Sequence changes in an antibody Fv against a Bacillus LprI family protein

The target is a lysozyme inhibitor LprI family protein from Bacillus.

Target sequence: MSSLEKQEKHSENTVTTVDIRAEINNNYQLWDNKLNEIYRVLKNNMPANAFETLKSKQIAWIKAKESRVQAIINDPNNGTMALIEADEASYTMTKERCYELVNSYMN

Starting Fv, numbered sequentially along each chain: VH: EVQLQESGPSLVKPSQTLSLTCSVTGDPKAAGRLSWIRKFPGNKLEYMGYIFATGTKVYHPSLKSRISITRDTSKNQHYLQLSSVTTEDTATYYCANLRLEYWGEGTLVTVSA VL: DIVLTQSPATLSVTPGDSVSLSCRASQSIGKDLHWYQQKSHESPRLLIKYATTLESGIPSRFSGSGSGTDFTLSINSVETEDFGMYFCQQTYSVYFTFGGGTKLEIK

Co-folded model of the target and the binder:
Amino acid sequence: MSSLEKQEKHSENTVTTVDIRAEINNNYQLWDNKLNEIYRVLKNNMPANAFETLKSKQIAWIKAKESRVQAIINDPNNGTMALIEADEASYTMTKERCYELVNSYMN
Amino acid sequence: EVQLQESGPSLVKPSQTLSLTCSVTGDPKAAGRLSWIRKFPGNKLEYMGYIFATGTKVYHPSLKSRISITRDTSKNQHYLQLSSVTTEDTATYYCANLRLEYWGEGTLVTVSA
Amino acid sequence: DIVLTQSPATLSVTPGDSVSLSCRASQSIGKDLHWYQQKSHESPRLLIKYATTLESGIPSRFSGSGSGTDFTLSINSVETEDFGMYFCQQTYSVYFTFGGGTKLEIK
Repeated sequence: MSSLEKQEKHSENTVTTVDIRAEINNNYQLWDNKLNEIYRVLKNNMPANAFETLKSKQIAWIKAKESRVQAIINDPNNGTMALIEADEASYTMTKERCYELVNSYMN
Repeated sequence: EVQLQESGPSLVKPSQTLSLTCSVTGDPKAAGRLSWIRKFPGNKLEYMGYIFATGTKVYHPSLKSRISITRDTSKNQHYLQLSSVTTEDTATYYCANLRLEYWGEGTLVTVSA
Repeated sequence: DIVLTQSPATLSVTPGDSVSLSCRASQSIGKDLHWYQQKSHESPRLLIKYATTLESGIPSRFSGSGSGTDFTLSINSVETEDFGMYFCQQTYSVYFTFGGGTKLEIK
């Protein structure tokens, strides 16, 4: 996990909303790929009944993430920063989920 | 709940680097997103720059050759460095969350020979 | 840079008066305009976000209006605790800027 944080790109030359969103989405993709890797390892190494419980929780987590993103985008009082904040919520929730799964199932 | 506190030297000589720390306590979910603002003599505010939870940073263009915003998420601390300071950098420096809902108390930094 | 011009620079009133503070943007910024209060020896406090939305815990005598380039902060029946500096701030650009401020002082 800490080595993945060091792989994150933290540009000092970001100048537009598009540039900010691109960097956030690149860093999100690193954690999304890691989450898929963690999930695959757990699927292959857990008893089938325990994995079905995890699978149900993961589906619920995906729906919660999608709902939070839509709530940010659909808030009529959010301005130009709303899309950036939605991307950041996706990143934050995905990174946190990686830590949650590792702490719960791999320590 | 969330508390922000600036710390660092109150006096810096011209041409040196101003270095400040913002310590975040309370709800740690706020610790990844931070802004630095300064207030000059004469009650003028300048938004210096900010950092997102991803570590993505935005610096005001007038400062981007001299400013660095970094953080240590394990310590819940953020750091401001401003290089090559002049007396025009004398100000009260604040850290605040990204949406400016919670502000530190501010710390006066004087740049004087 | 988006320049925010606040007027008047100083406004002297008697408690109980109602006042309006102006903020004008150098270009259209939609509703991405926020208002802050700073009393002597205190840090700034968020009052109004996105031109019109009152922040939780702020008295209802404060209200905001406007969009585009012209914005107004209104205080209905000024109280003694309201004296201090008022700043507008925009988040339309990723390079956030503040207005020059209006000092509200007792007559």

The structures here are computed, and each gain or loss in binding reflects how a prediction model rates the interface, with nothing measured.

The first variant is VL Tyr95Asp, in CDR-L3, where the tyrosine rests against the target's Val15. Predicted binding is unchanged. The aspartate finds no lasting partner, which suggests that the ring contributes little. The starting Fv remains the working design.

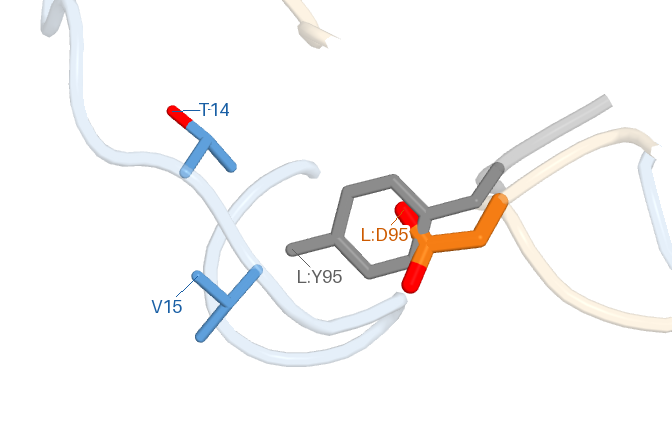
VL Tyr95Asp beside target Thr14 and Val15, with the old side chain in gray, the new one in orange and target residues in blue. Here and below, any dashes link polar atoms that lie close in one sampled model; the description keeps to bonds found in a majority of the models.

VL Tyr50Gln replaces a CDR-L2 ring that lies across target Asn77, Asn78 and Gly79. Predicted affinity rises sharply, and this becomes the working design. The glutamine touches only Asn77, but elsewhere VH Arg99 gains a hydrogen bond to the backbone of target Asn78, VH Lys57 gains a backbone hydrogen bond to target Thr14, and VH Thr54 meets target Glu88. A slimmer, flexible amide probably suits this polar patch and lets the whole Fv settle better.

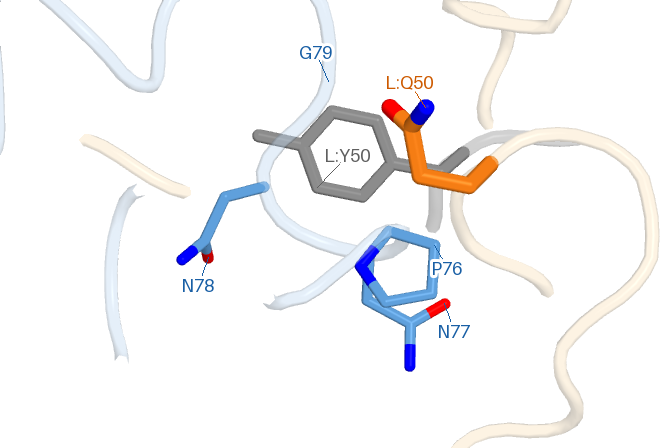
VL Tyr50Gln with target Pro76, Asn77, Asn78 and Gly79.

VH Thr54Ser trims a CDR-H2 residue that sits against target Ile24, Glu88 and Tyr91 and makes a backbone hydrogen bond to His10. Predicted binding stays about level, so the change is not kept. Serine adds backbone hydrogen bonds to target Asn27 and Glu88 and a side-chain bond to Glu88. However, VH Arg33 and VH Ala53 lose their packing against that glutamate, and the effects may cancel.

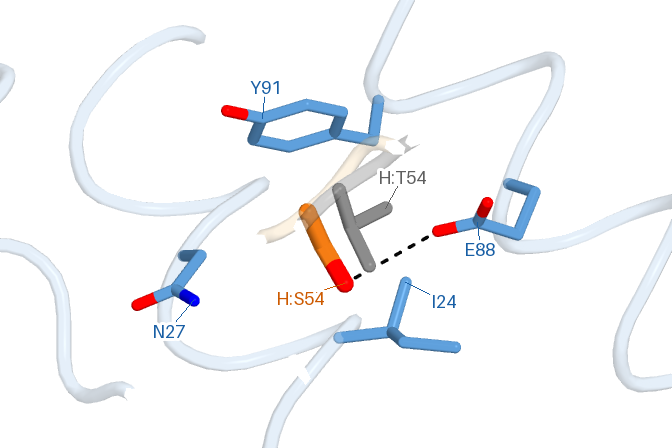
VH Thr54Ser among target Ile24, Asn27, Glu88 and Tyr91.

VH Thr54Val swaps the hydroxyl of the same threonine for a methyl. Predicted binding is reduced. Valine contacts target Ile24, Asn27 and Tyr91, while VH Lys57 loses its bond to target Thr14 and VH Val58 leaves target Ile20. A branched, wholly nonpolar side chain may fit here only by displacing the rest of the loop.

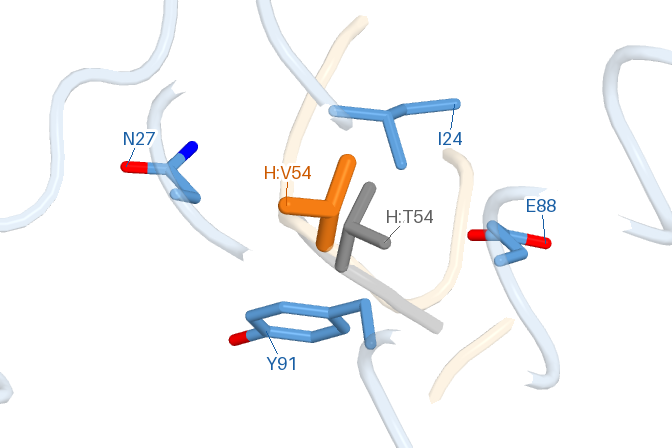
VH Thr54Val among target Ile24, Asn27, Glu88 and Tyr91.

VH Thr54Ser + VH Arg99Lys + VL Tyr95Leu combines the serine with changes in both third CDRs. In the working design, the arginine contacts target Asn78 and forms a salt bridge with Glu85, and the tyrosine hydrogen-bonds to the backbone of target Val15. The combination is predicted to boost binding, and all three changes are carried forward.

The serine repeats its earlier bonds, the lysine hydrogen-bonds to Asn78 without bridging to Glu85, and the leucine makes a nonpolar contact with Val15. VH Lys29 also picks up a salt bridge to target Glu96. Serine alone was neutral, so the gain presumably involves the other changes, though neither can be singled out.

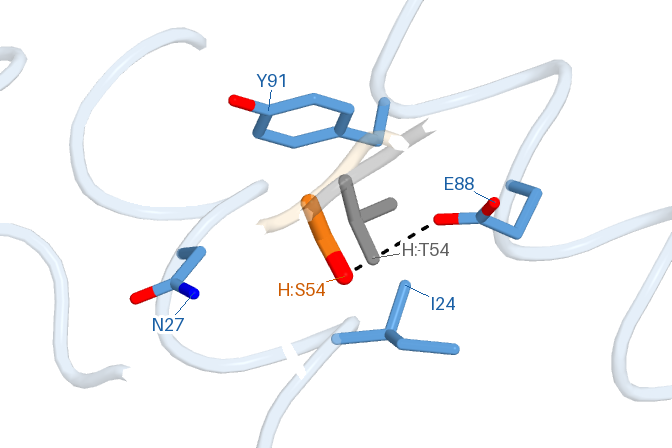
VH Thr54Ser with target Ile24, Asn27, Glu88 and Tyr91.

VH Gly55Thr adds a side chain where glycine only grazes target His10 and Glu23. Predicted affinity falls. The threonine presses against His10, VH Ser54 loses its backbone bond to that histidine, and VH Lys29 parts from target Glu96. This turn may need the small size or backbone freedom of glycine.

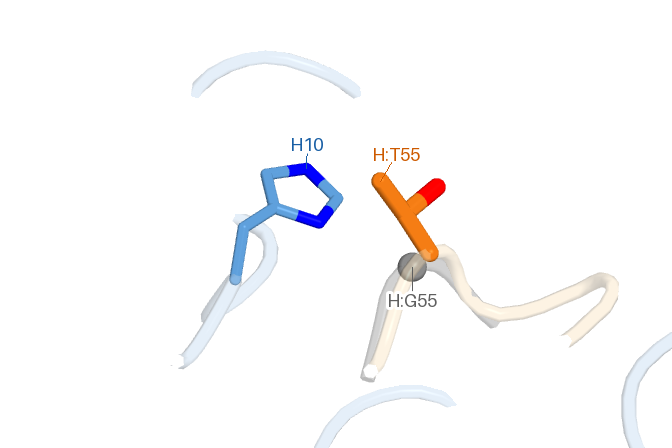
VH Gly55Thr next to target His10.

VH Thr56Gly removes a side chain that contacts target Thr14, Ile20 and Glu23 and hydrogen-bonds to the last of these. There is no real change in predicted binding, and the threonine stays. Glycine just brushes target Ser11 and Glu23, but VH Tyr59 gains packing and a backbone hydrogen bond with target Asn13, which may compensate.

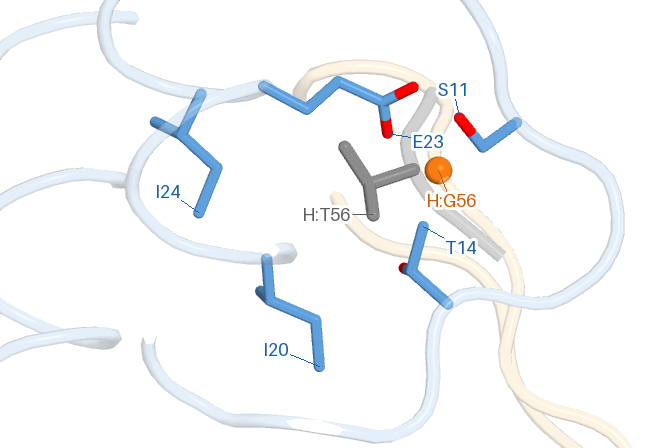
VH Thr56Gly with target Ser11, Thr14, Ile20, Glu23 and Ile24.

VH Lys29His + VH Ser54Thr + VH Gly55Thr alters the lysine paired with target Glu96, the serine bonded to target His10, Asn27 and Glu88, and the glycine near His10. This variant is far inferior by the score. The new histidine hardly reaches Glu96, VH Thr54 lacks the bonds to Asn27 and Glu88, and VH Thr55 again leans on His10. VH Gly55Thr was unfavorable alone, and the other changes seem to add to its cost.

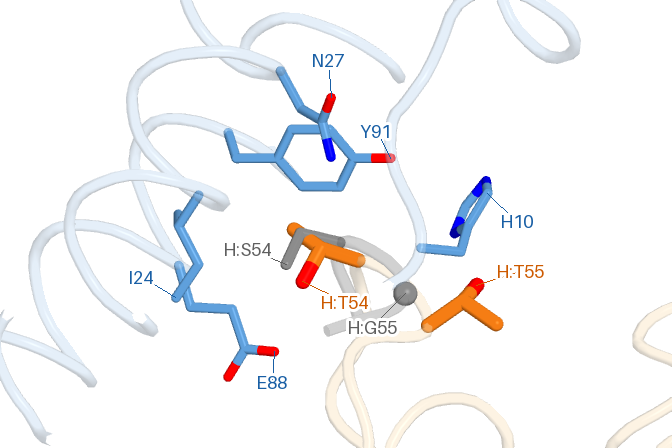
VH Ser54Thr + VH Gly55Thr with target His10, Ile24, Asn27, Glu88 and Tyr91.

VH Ser54Ala removes the hydroxyl that bonds to target Glu88. Predicted binding is improved, and the alanine joins the working design. It keeps the backbone bonds to target His10, Asn27 and Glu88 and still nestles against Ile24 and Tyr91, while VH Tyr59 gains contact with target Asn13. Burying a hydroxyl means stripping away its water, and beside these nonpolar neighbors the serine's hydrogen bond may not repay that cost.

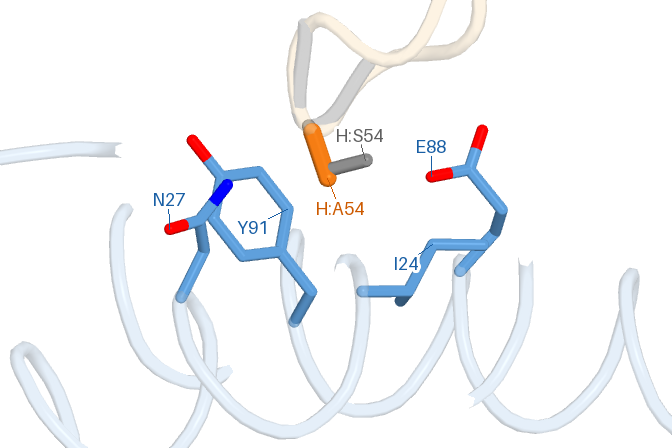
VH Ser54Ala among target Ile24, Asn27, Glu88 and Tyr91.

In VH Gly55Asp + VH Lys57Met + VL Leu95Gly, the original glycine lies near target His10 and the leucine against target Val15. The lysine forms a salt bridge with target Glu12 and pairs backbone to backbone with Ser11 and Thr14. Predicted affinity drops steeply. Methionine keeps none of those bonds, the aspartate only skims His10, and the new glycine loses Val15. Releasing the target's N-terminal loop is a plausible cause, though the three changes cannot be separated.

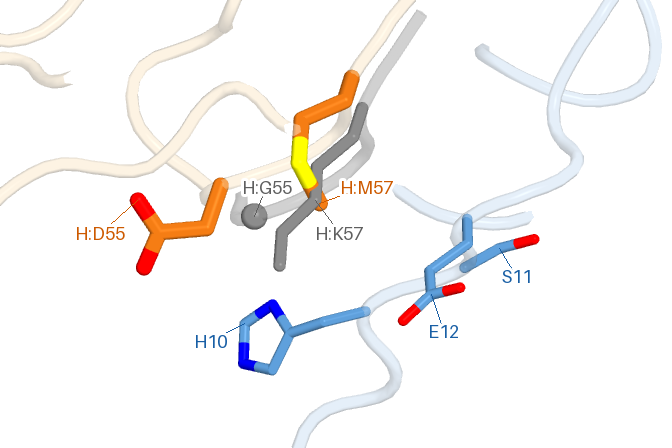
VH Lys57Met + VH Gly55Asp with target His10, Ser11 and Glu12.

VL Lys49Leu changes a framework residue in faint contact with target Asn77. Predicted binding is essentially unchanged, and the lysine is retained. Leucine sits more firmly against Asn77, while the salt bridge from VH Lys29 to target Glu96 disappears. A hydrocarbon against a polar amide probably offers little.

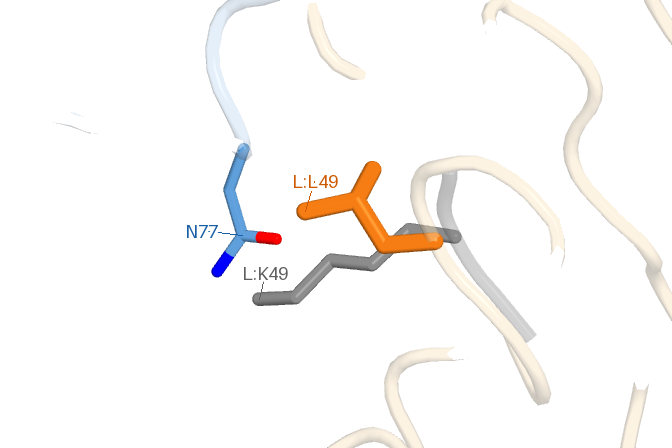
VL Lys49Leu next to target Asn77.

VH Lys29His + VH Val58Ala + VL Phe96Gln replaces the partner of target Glu96, a valine lightly touching target Thr14 and Ile20, and a ring resting on target Met81. The set is predicted to diminish binding. Neither the histidine nor the glutamine holds a contact, and the alanine only grazes Thr14. VH Phe52 also loses Met81, although VL Val94 now reaches it. Loss of aromatic cover on that methionine may be part of the cost.

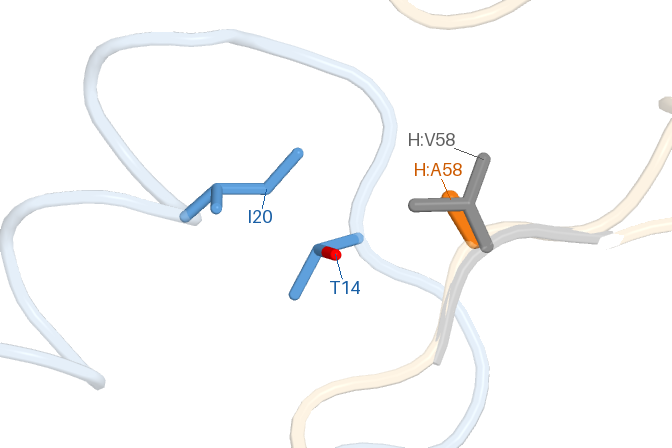
VH Val58Ala with target Thr14 and Ile20.

VH Leu98Asn changes a CDR-H3 residue that scarcely reaches target Glu85. Predicted binding is reduced. Asparagine makes no stable contact, and although VH Lys99 gains a salt bridge to Glu85, those from VH Arg33 to target Glu88 and from VH Lys29 to target Glu96 are lost. The leucine may act indirectly, by supporting the neighboring loops.

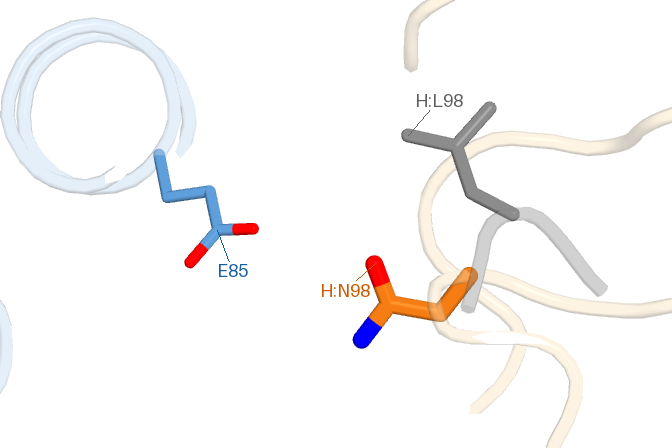
VH Leu98Asn near target Glu85.

In VH Phe52Leu + VH Lys99Asp + VL Thr91Ser, the original ring spans target Ile20, Met81, Ile84 and Glu88, the lysine bonds to target Asn78, and the threonine brushes target Thr80 and Met81. Predicted affinity falls a long way. Leucine retains only Glu88, aspartate has no partner, and serine sits much as threonine did. Lost hydrophobic packing and a negative charge near target Glu85 are both likely contributors.

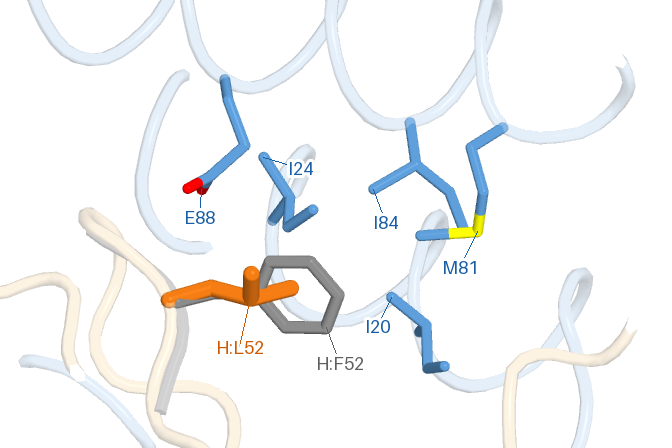
VH Phe52Leu with target Ile20, Ile24, Met81, Ile84 and Glu88.

VH Ala54Thr puts the starting residue back where alanine lies against target Ile24 and Tyr91. The variant is inferior by the score. Threonine keeps that packing but loses the backbone bond to target Asn27, and the VH Lys29 salt bridge goes too. Together with the serine and valine results, this suggests that the site prefers a side chain that is both small and nonpolar.

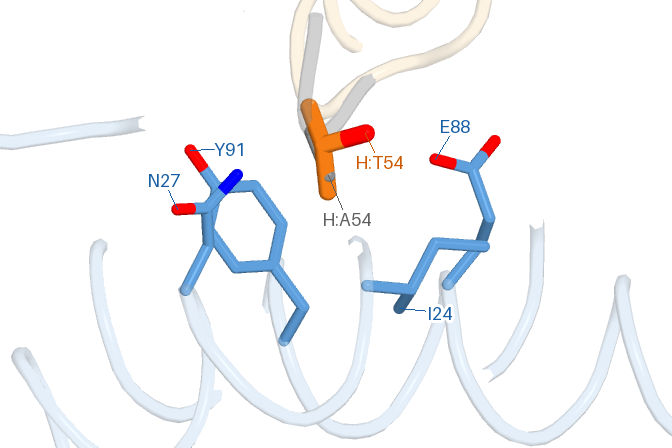
VH Ala54Thr among target Ile24, Asn27, Glu88 and Tyr91.

VH Gly55His + VL Asp32Val + VL Gln50Tyr changes the glycine near target His10, a CDR-L1 aspartate bonded to the backbone and side chain of target Thr80, and the glutamine on target Asn77. Predicted binding is greatly reduced. The histidine reaches target Glu8 and His10, but VH Ala54 and VH Lys57 lose their backbone bonds to the target's N-terminal loop. Valine and tyrosine both touch Asn77, and the aspartate's bonds are gone. New contacts from VL Tyr92 to target Gly79 and Thr80 apparently cannot make up for these losses and the reversal of a favorable change.

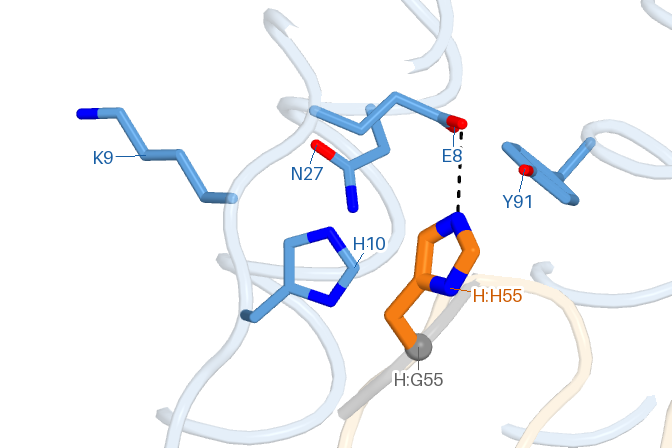
VH Gly55His with target Glu8, Lys9, His10, Asn27 and Tyr91.

VH Gly55Asn + VH Leu98Ala + VL Asp32Gly alters the same glycine and aspartate, along with the leucine near target Glu85. It is predicted to diminish binding severely. Asparagine hydrogen-bonds to target His10, but the other two new residues hold no contact. VH Lys57 loses its bond to target Ser11, and VH Lys99 its bond to target Asn78. The damage is probably spread over several sites.

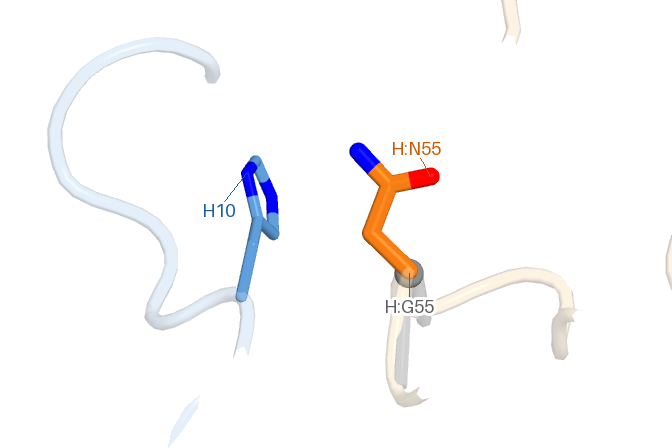
VH Gly55Asn next to target His10.

VH Lys29Leu replaces the CDR-H1 lysine that pairs with target Glu96. Predicted affinity holds about steady, and the change is not adopted. Leucine makes no lasting contact, so the salt bridge looks dispensable, and its loss is unlikely to explain the earlier declines by itself.

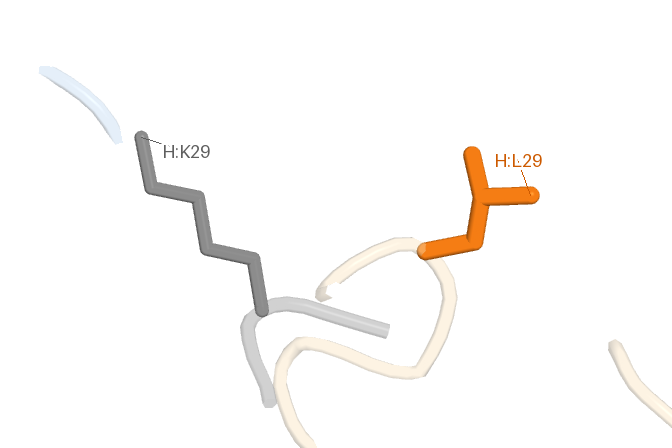
VH Lys29Leu, with the old binder laid onto the new pose and no target residue close enough to draw.

The best design overall is the working design reached with VH Ser54Ala. Relative to the start it carries VH Thr54Ala + VH Arg99Lys + VL Tyr50Gln + VL Tyr95Leu. Its predicted binding is greatly improved, and its interface is modelled with confidence.

Final sequence: VH: EVQLQESGPSLVKPSQTLSLTCSVTGDPKAAGRLSWIRKFPGNKLEYMGYIFAAGTKVYHPSLKSRISITRDTSKNQHYLQLSSVTTEDTATYYCANLKLEYWGEGTLVTVSA VL: DIVLTQSPATLSVTPGDSVSLSCRASQSIGKDLHWYQQKSHESPRLLIKQATTLESGIPSRFSGSGSGTDFTLSINSVETEDFGMYFCQQTYSVLFTFGGGTKLEIK

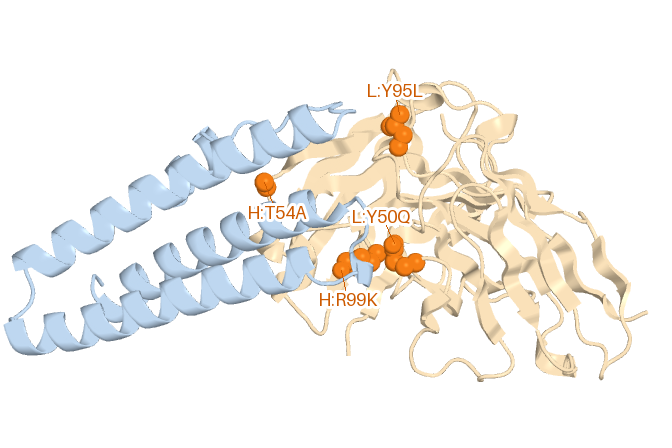
The final complex, with the target in pale blue, the binder in pale orange and the side chains that differ from the start as orange spheres.

Against this target, the predictions favor a compact CDR-H2 whose backbone can bond to the target. That means alanine at VH 54 against target Ile24 and Tyr91, and glycine at VH 55 beside target His10. In the light chain they strongly favor glutamine over tyrosine at VL 50, next to target Asn77. They also favor leucine over asparagine at VH 98, despite its slight contact.

Other preferences rest on combined changes and are less certain. These are aromatic rings at VH 52 and VL 96 around target Met81, lysine at VH 57 for target Glu12, aspartate at VL 32 for target Thr80, and a positive residue at VH 99 near target Asn78 and Glu85. VH Arg33 bridges to target Glu85 and Glu88 but was never varied. VH 29, VH 56, VL 49 and VL 95 each tolerate the single change tried there.

The predictions argue against branched residues at VH 54, added side chains at VH 55, and new contacts that come at the expense of backbone bonds to the target's N-terminal loop.